# Editing a nanobody against a Mur ligase domain protein

The starting design is a 112-residue nanobody (VHH) that rests its framework and CDR side chains against loops of the target, a Mur ligase C-terminal domain-containing protein from a Hydrogenedentes bacterium. Binding has not been measured; all structures and outcomes here are computed predictions.

Target sequence: MRFRVLRVGPLHVFDDSYNANPASMAAALEALALRAQGGRRIAALGAMLELGEETSAWHRQTGETAARHGVTHLFARGPNARDMIEGARAAGVPHAECIEEHDAIARAVRDVAGPGDSLLVKGSRGMRMERVIECLRALYGEST

Starting design: EVQLVESGGGLVQAGGSLRLSCVASGIGANLNFAAWYRQPPGNERDWVATIRGGSTFYADSVKGRFTVSRDNAKNTLYLQMNSLEPEDTATYYCWDHDNQIWGQGTLVTVSS

Computed backbone of the complex, before any changes:
Amino acid sequence: MRFRVLRVGPLHVFDDSYNANPASMAAALEALALRAQGGRRIAALGAMLELGEETSAWHRQTGETAARHGVTHLFARGPNARDMIEGARAAGVPHAECIEEHDAIARAVRDVAGPGDSLLVKGSRGMRMERVIECLRALYGEST
Amino acid sequence: EVQLVESGGGLVQAGGSLRLSCVASGIGANLNFAAWYRQPPGNERDWVATIRGGSTFYADSVKGRFTVSRDNAKNTLYLQMNSLEPEDTATYYCWDHDNQIWGQGTLVTVSS
């Protein structure tokens, strides 16, 4: 797996924010589940761009995959984020929400995060999901 | 300001035991929601155990071997580490979640 592992405050952060497609989303969610440290599994996901006619179905499937891998909190942004959230909710993710702004996602994560929790950050390049990590570091006083 | 000071680290043989302490001091100091982390040489800081109110939680790798506890009168968090293994070698850090601060760490070395 190509993503970076970071410590931001009390969180184990899986930074896979460079890009995304349906296969890499599924792989990242599986990796989150396999590498979780016994805490909760949180996902901050940006939309997958340029998927053509099946875009809605792929986003819904990603939400369902998050549920299958035990994600308890899903925050999604971008086009078709609603499809992702609908799929997640239907499949049993307890807390799934569309949040468009990176800093608002970071605040939502900080508000629910505790020691031992893991966070996956991923989305298409245009979603600039690395900004969620930057905002989160600032919230914990760890800006670089 | 709140400060955390860890102590109790040292060199121990595999199979041995060690008890770490984290003392919280300063105005507003408490350890109602607190945790132990560890950082093995060359690796990231990993979660070990949490105490929140009367509940305790453990990473899978330490369940059954480590016990976190708190003495409210002394504002001290403890980590009792039993059946130590060489992979438990790390600098151990205390985290106070309410105050969002780390201690300075205490080194534990487990020799085979």

Residues are numbered sequentially along each chain, without an antibody scheme. The binder's Phe33 and Ala35 (CDR1), Tyr37 and Trp47 (framework), Thr50 (CDR2), and Trp95 and His97 (CDR3) gather around target Pro115. Tyr37 also hydrogen-bonds to the target backbone at Pro10 and Gly116. Every edit is to the binder, and each variant is built on, and compared with, the best design so far.

1. What does Gln100 to Phe do, at a CDR3 position that just grazes target Tyr140? Prediction: The variant comes out far behind the starting design, with no reliable placement on the target. A rigid ring may fit poorly beside this target helix.

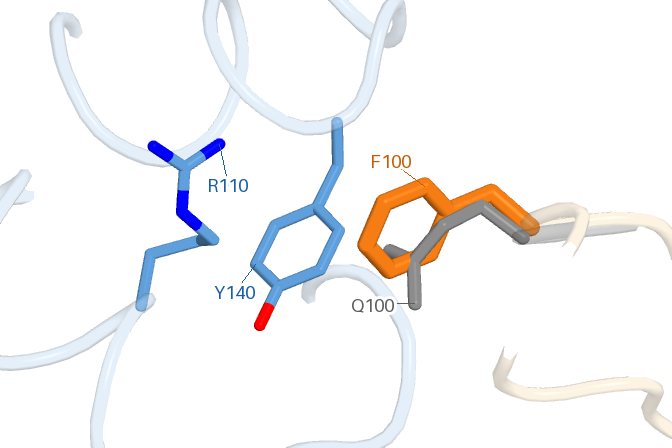
Gln100 to Phe near target Arg110 and Tyr140, with the old side chain gray, the new one orange and target residues blue. Only one of the repeated predictions is pictured each time, with dashes for its possible hydrogen bonds; the text counts only contacts that most of the models share.

2. Trp95 lies against target Pro10 and Pro115. What follows from Trp95 to Met? Prediction: The design falls far behind, and its position becomes uncertain. Prolines stack well on aromatic faces, which flexible methionine probably cannot imitate.

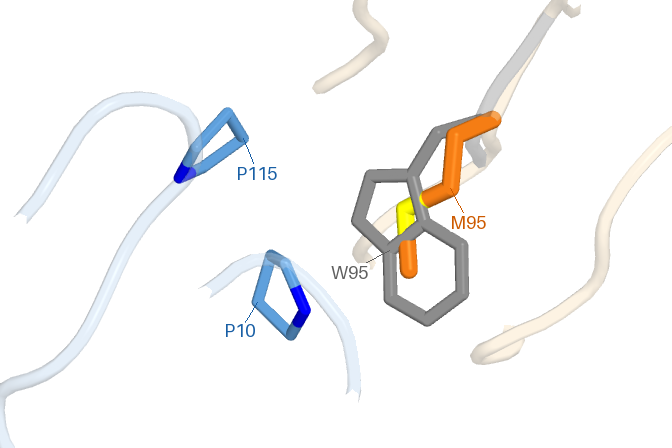
Trp95 to Met beside target Pro10 and Pro115.

3. In CDR3, Asp98 has no lasting target contact and Gln100 brushes target Tyr140. How do Asp98 to Asn and Gln100 to Lys fare together? Prediction: They come out ahead, and both are carried forward. Lys100 packs against Tyr140, perhaps laying its long chain and positive tip along the ring. Asn98 still has no steady partner, but removing a negative charge could also help, so neither edit can claim the gain alone.

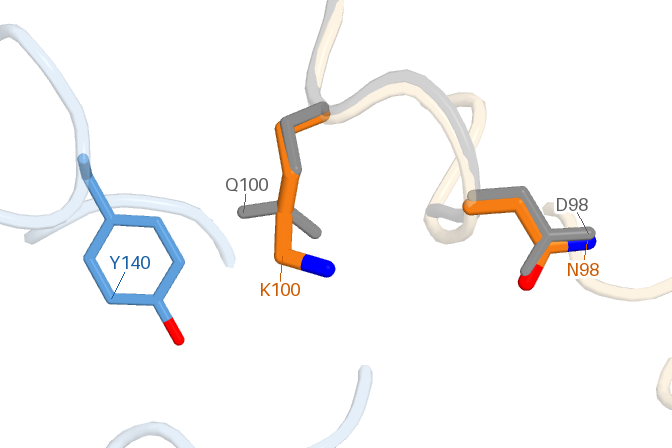
Asp98 to Asn and Gln100 to Lys, with target Tyr140.

4. What about Phe33 to His with Thr50 to Ser, where both old residues touch target Pro115? Prediction: This pair lands far behind, without a dependable pose. Both edits remove nonpolar surface, which may leave the proline poorly covered.

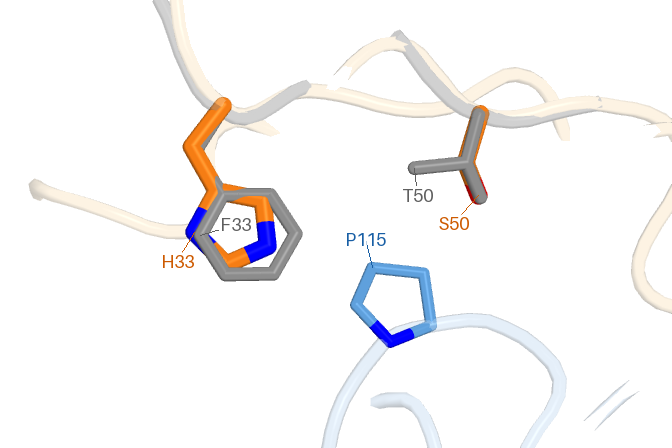
Phe33 to His and Thr50 to Ser around target Pro115.

5. His97 now hydrogen-bonds to the backbone of target Ala113 and touches Gly114 and Pro115. What does His97 to Gln bring? Prediction: It comes out ahead and joins Asn98 and Lys100 in the best design so far. Gln97 keeps the hydrogen bond and the Pro115 contact but leaves Gly114. Meanwhile, Trp95 picks up packing against target Pro115, and Lys100 against target Arg110. The more flexible glutamine may let its CDR3 neighbors settle closer.

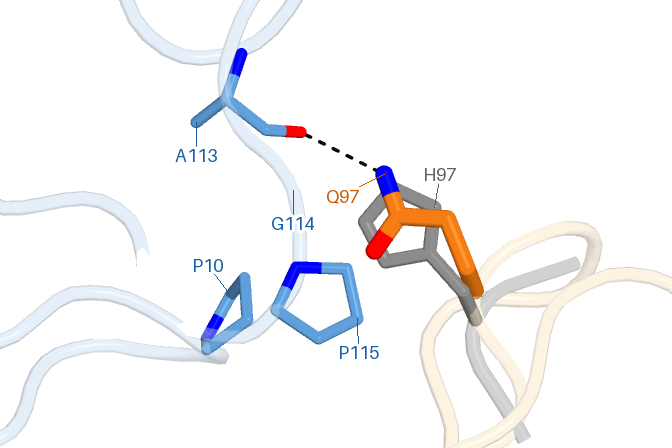
His97 to Gln beside target Ala113, Gly114 and Pro115.

6. Ala35 touches target Pro115, while Trp95 meets target Pro10, Pro115 and Tyr140. How does Ala35 to Phe with Trp95 to Tyr turn out? Prediction: Far behind, with no trustworthy fit. Phenylalanine may crowd the proline, or tyrosine may cover too little of tryptophan's patch.

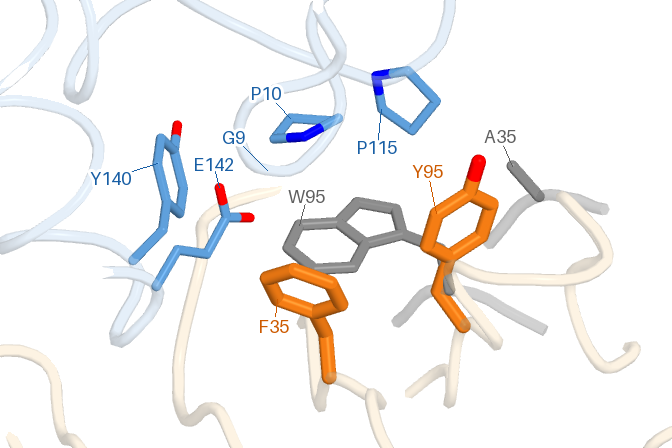
Ala35 to Phe and Trp95 to Tyr near target Pro10, Pro115 and Tyr140.

7. Trp95 spans those same target residues, and Lys100 rests on target Arg110 and Tyr140. What happens with Trp95 to Phe and Lys100 to Ala? Prediction: The variant drops far behind and cannot be placed with confidence. Both side chains shrink, plausibly leaving gaps around Tyr140.

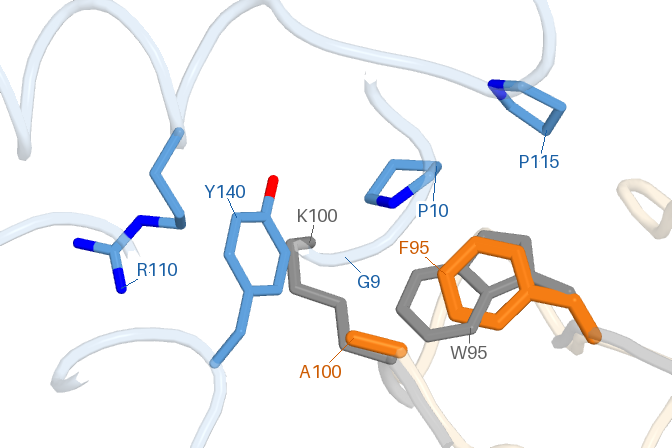
Trp95 to Phe and Lys100 to Ala, with target Pro10, Arg110, Pro115 and Tyr140.

8. Lys100 to Glu reverses the charge that sits against target Arg110 and Tyr140. What is the effect? Prediction: It puts the design far behind, with no clear pose. A salt bridge to arginine looks attractive on paper, but lysine's reach and fit against the tyrosine may matter more.

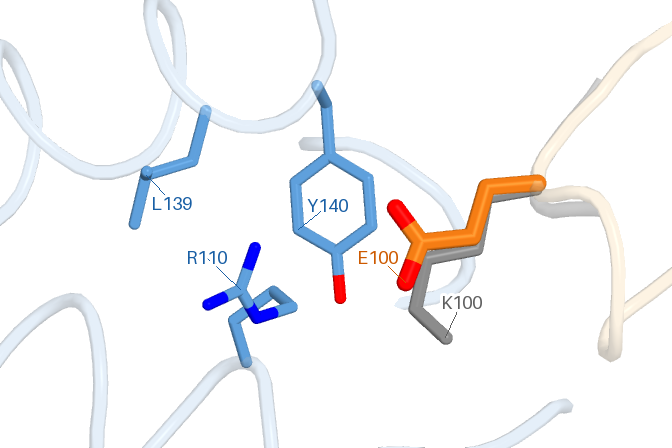
Lys100 to Glu near target Arg110, Leu139 and Tyr140.

9. How does Lys100 to Tyr fare, offering a ring where lysine meets target Arg110 and Tyr140? Prediction: It finishes far behind, and no convincing complex forms. As with phenylalanine earlier, a bulky neutral ring seems ill suited to this spot.

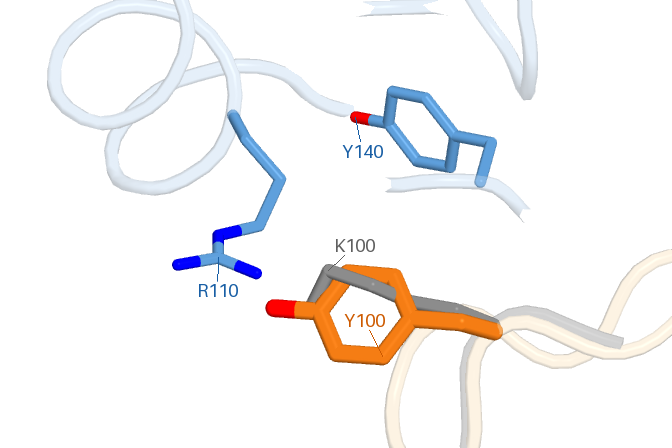
Lys100 to Tyr beside target Arg110 and Tyr140.

10. Gln97 contacts target Ala113 and Pro115, and Lys100 contacts target Arg110 and Tyr140. What comes of Gln97 to His with Lys100 to Asp? Prediction: The pair is far behind, its placement unresolved. It undoes a favorable edit and swaps lysine for a short acid, and either could contribute.

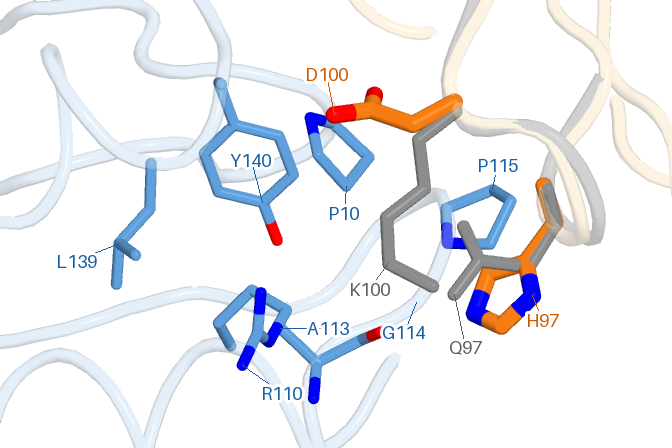
Gln97 to His and Lys100 to Asp, with target Arg110, Ala113, Pro115 and Tyr140.

11. What if Trp95 to Glu accompanies Lys100 to Ser, replacing residues that together cover target Pro10, Arg110, Pro115 and Tyr140? Prediction: The result trails far behind and lacks a credible pose. Smaller polar groups probably cannot supply the same packing.

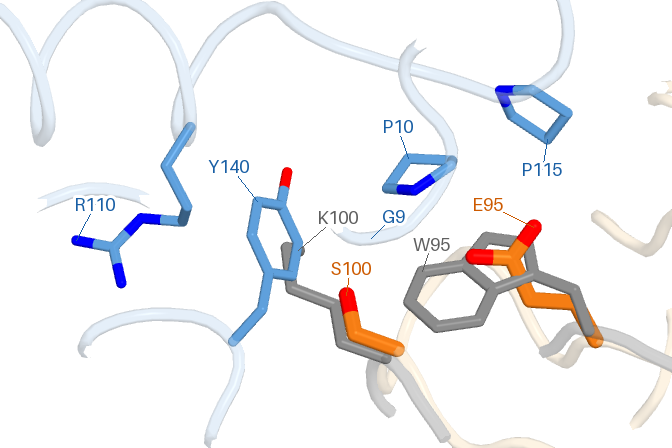
Trp95 to Glu and Lys100 to Ser near target Pro10, Arg110, Pro115 and Tyr140.

12. Arg52 in CDR2 has no consistent target partner, whereas Lys100 leans on target Arg110 and Tyr140. How do Arg52 to Gly and Lys100 to Ile perform? Prediction: They come out far behind, with the binder's position in doubt. Isoleucine lacks lysine's reach and charge, though glycine might also loosen CDR2.

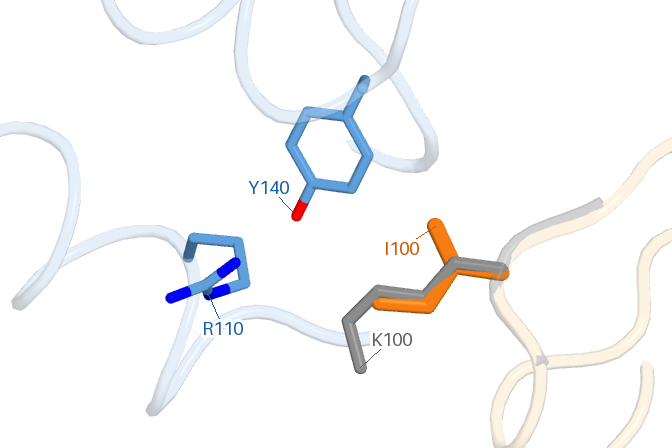
Lys100 to Ile beside target Arg110 and Tyr140.

13. Gln97 hydrogen-bonds to target Ala113, and Lys100 lies along target Arg110 and Tyr140. What do Gln97 to Leu and Lys100 to Phe produce? Prediction: A variant far behind, with no reliable arrangement. Leucine's side chain cannot make that hydrogen bond, which may compound a poor fit for the ring at 100.

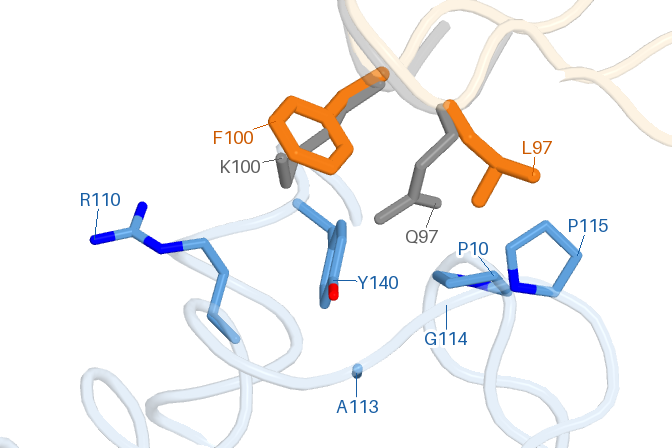
Gln97 to Leu and Lys100 to Phe, with target Arg110, Ala113, Pro115 and Tyr140.

14. Ala35 sits against target Pro115, and Ala59 in CDR2 skims target Gln37. Where do Ala35 to Val and Ala59 to Gly leave the design? Prediction: Far behind, and without a settled pose. Even valine may be too large beside the proline, but added backbone flexibility from glycine is another possible cause.

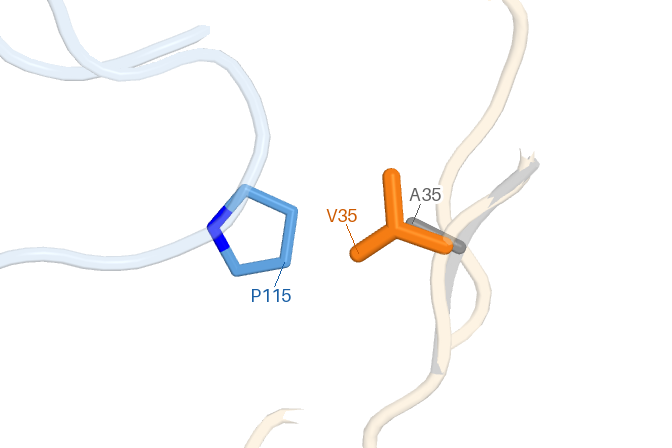
Ala35 to Val next to target Pro115.

15. Thr50 presses on target Pro115. What does Thr50 to Glu change? Prediction: The design slips far behind, leaving no dependable interface. A longer, charged side chain is probably hard to bury against proline.

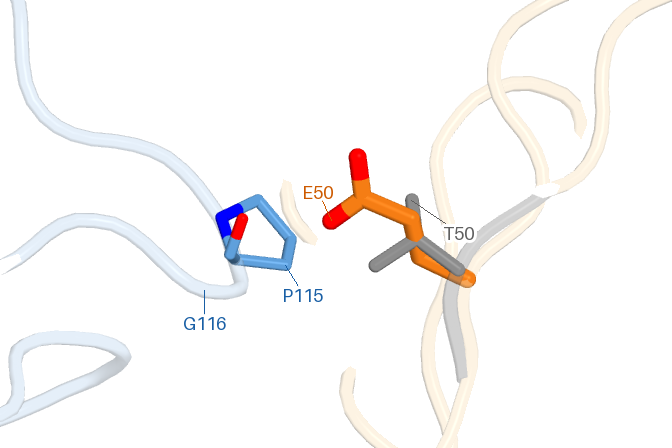
Thr50 to Glu near target Pro115 and Gly116.

16. What is the effect of Trp95 to Gln, where the ring touches target Pro10, Pro115 and Tyr140? Prediction: This variant ends up far behind, with uncertain placement. Polar glutamine and nonpolar methionine both lack a broad aromatic face, suggesting that this feature matters.

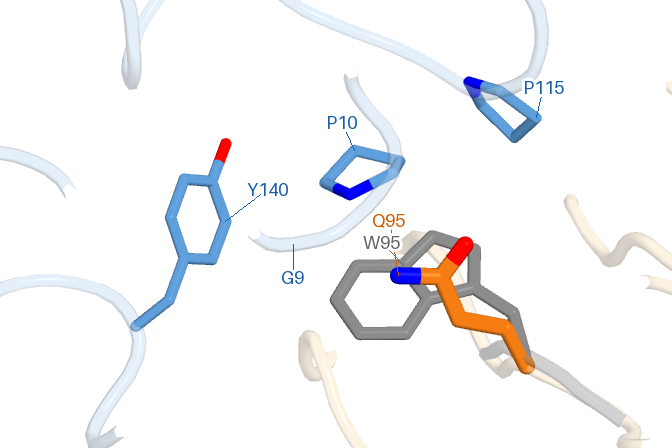
Trp95 to Gln among target Pro10, Pro115 and Tyr140.

17. How does Thr50 to Trp fare, replacing a compact neighbor of target Pro115 with a large ring? Prediction: It comes out far behind and finds no convincing seat. Together with the glutamate result, this suggests limited room at position 50.

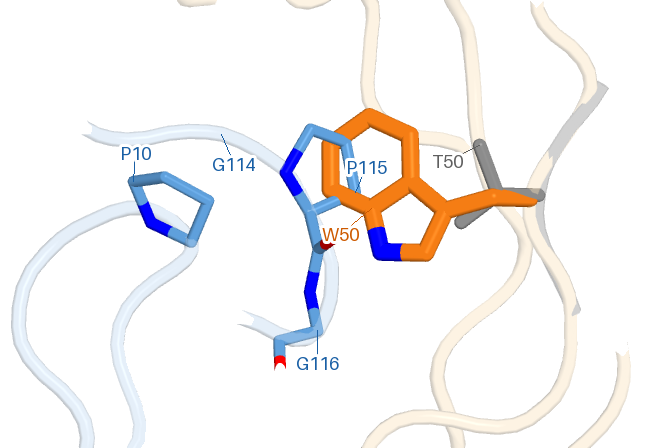
Thr50 to Trp near target Pro10, Gly114, Pro115 and Gly116.

18. What happens when Lys100 to Val shortens the side chain touching target Arg110 and Tyr140? Prediction: The edit leaves the design far behind, its pose in doubt. Valine probably offers too little reach, and it has no positive tip.

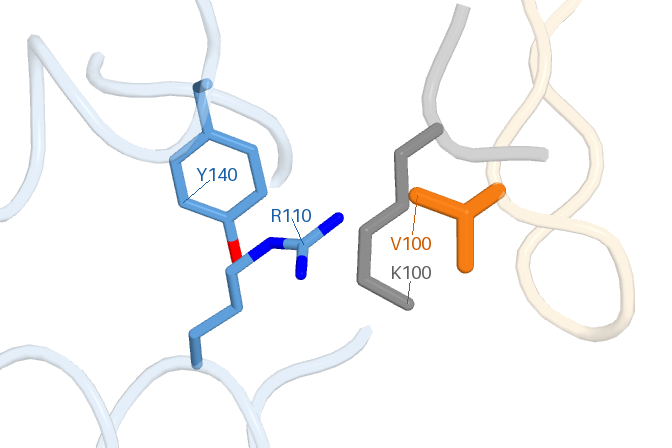
Lys100 to Val beside target Arg110 and Tyr140.

The best design overall is variant 5, which carries His97 to Gln, Asp98 to Asn and Gln100 to Lys. It comes out far ahead of the starting design in the prediction, although confidence in its modelled interface is only moderate.

Final design: EVQLVESGGGLVQAGGSLRLSCVASGIGANLNFAAWYRQPPGNERDWVATIRGGSTFYADSVKGRFTVSRDNAKNTLYLQMNSLEPEDTATYYCWDQNNKIWGQGTLVTVSS

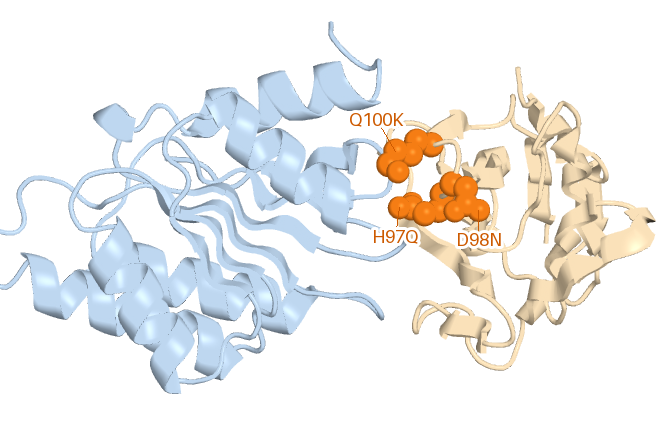
The whole final complex, with the target pale blue, the binder pale orange and side chains that differ from the start as orange spheres.

Against this target, the predictions favor a binder that closely surrounds Pro115 and hydrogen-bonds to the nearby loop backbone. Binder Trp95 supplies a broad aromatic face across target Pro10, Pro115 and Tyr140, while compact Ala35 and Thr50 fill in beside Pro115. Binder Tyr37 bonds to the backbone of target Pro10 and Gly116, Trp47 covers target Gln37, Gly38, Pro115 and Gly116, and the backbone of Arg45 bonds to target Arg7. No variant tests these framework positions.

In CDR3, the predictions favor glutamine at 97, a flexible partner for the backbone of target Ala113, and long, positive lysine at 100, lying against target Arg110 and Tyr140. Asn98 accompanies them, but its own contribution is unknown.

The predictions disfavor replacing Trp95, putting an acid or a large ring at 50, and using acidic, aromatic or short side chains at 100. Enlarging Ala35 also looks risky, though that evidence comes only from paired edits.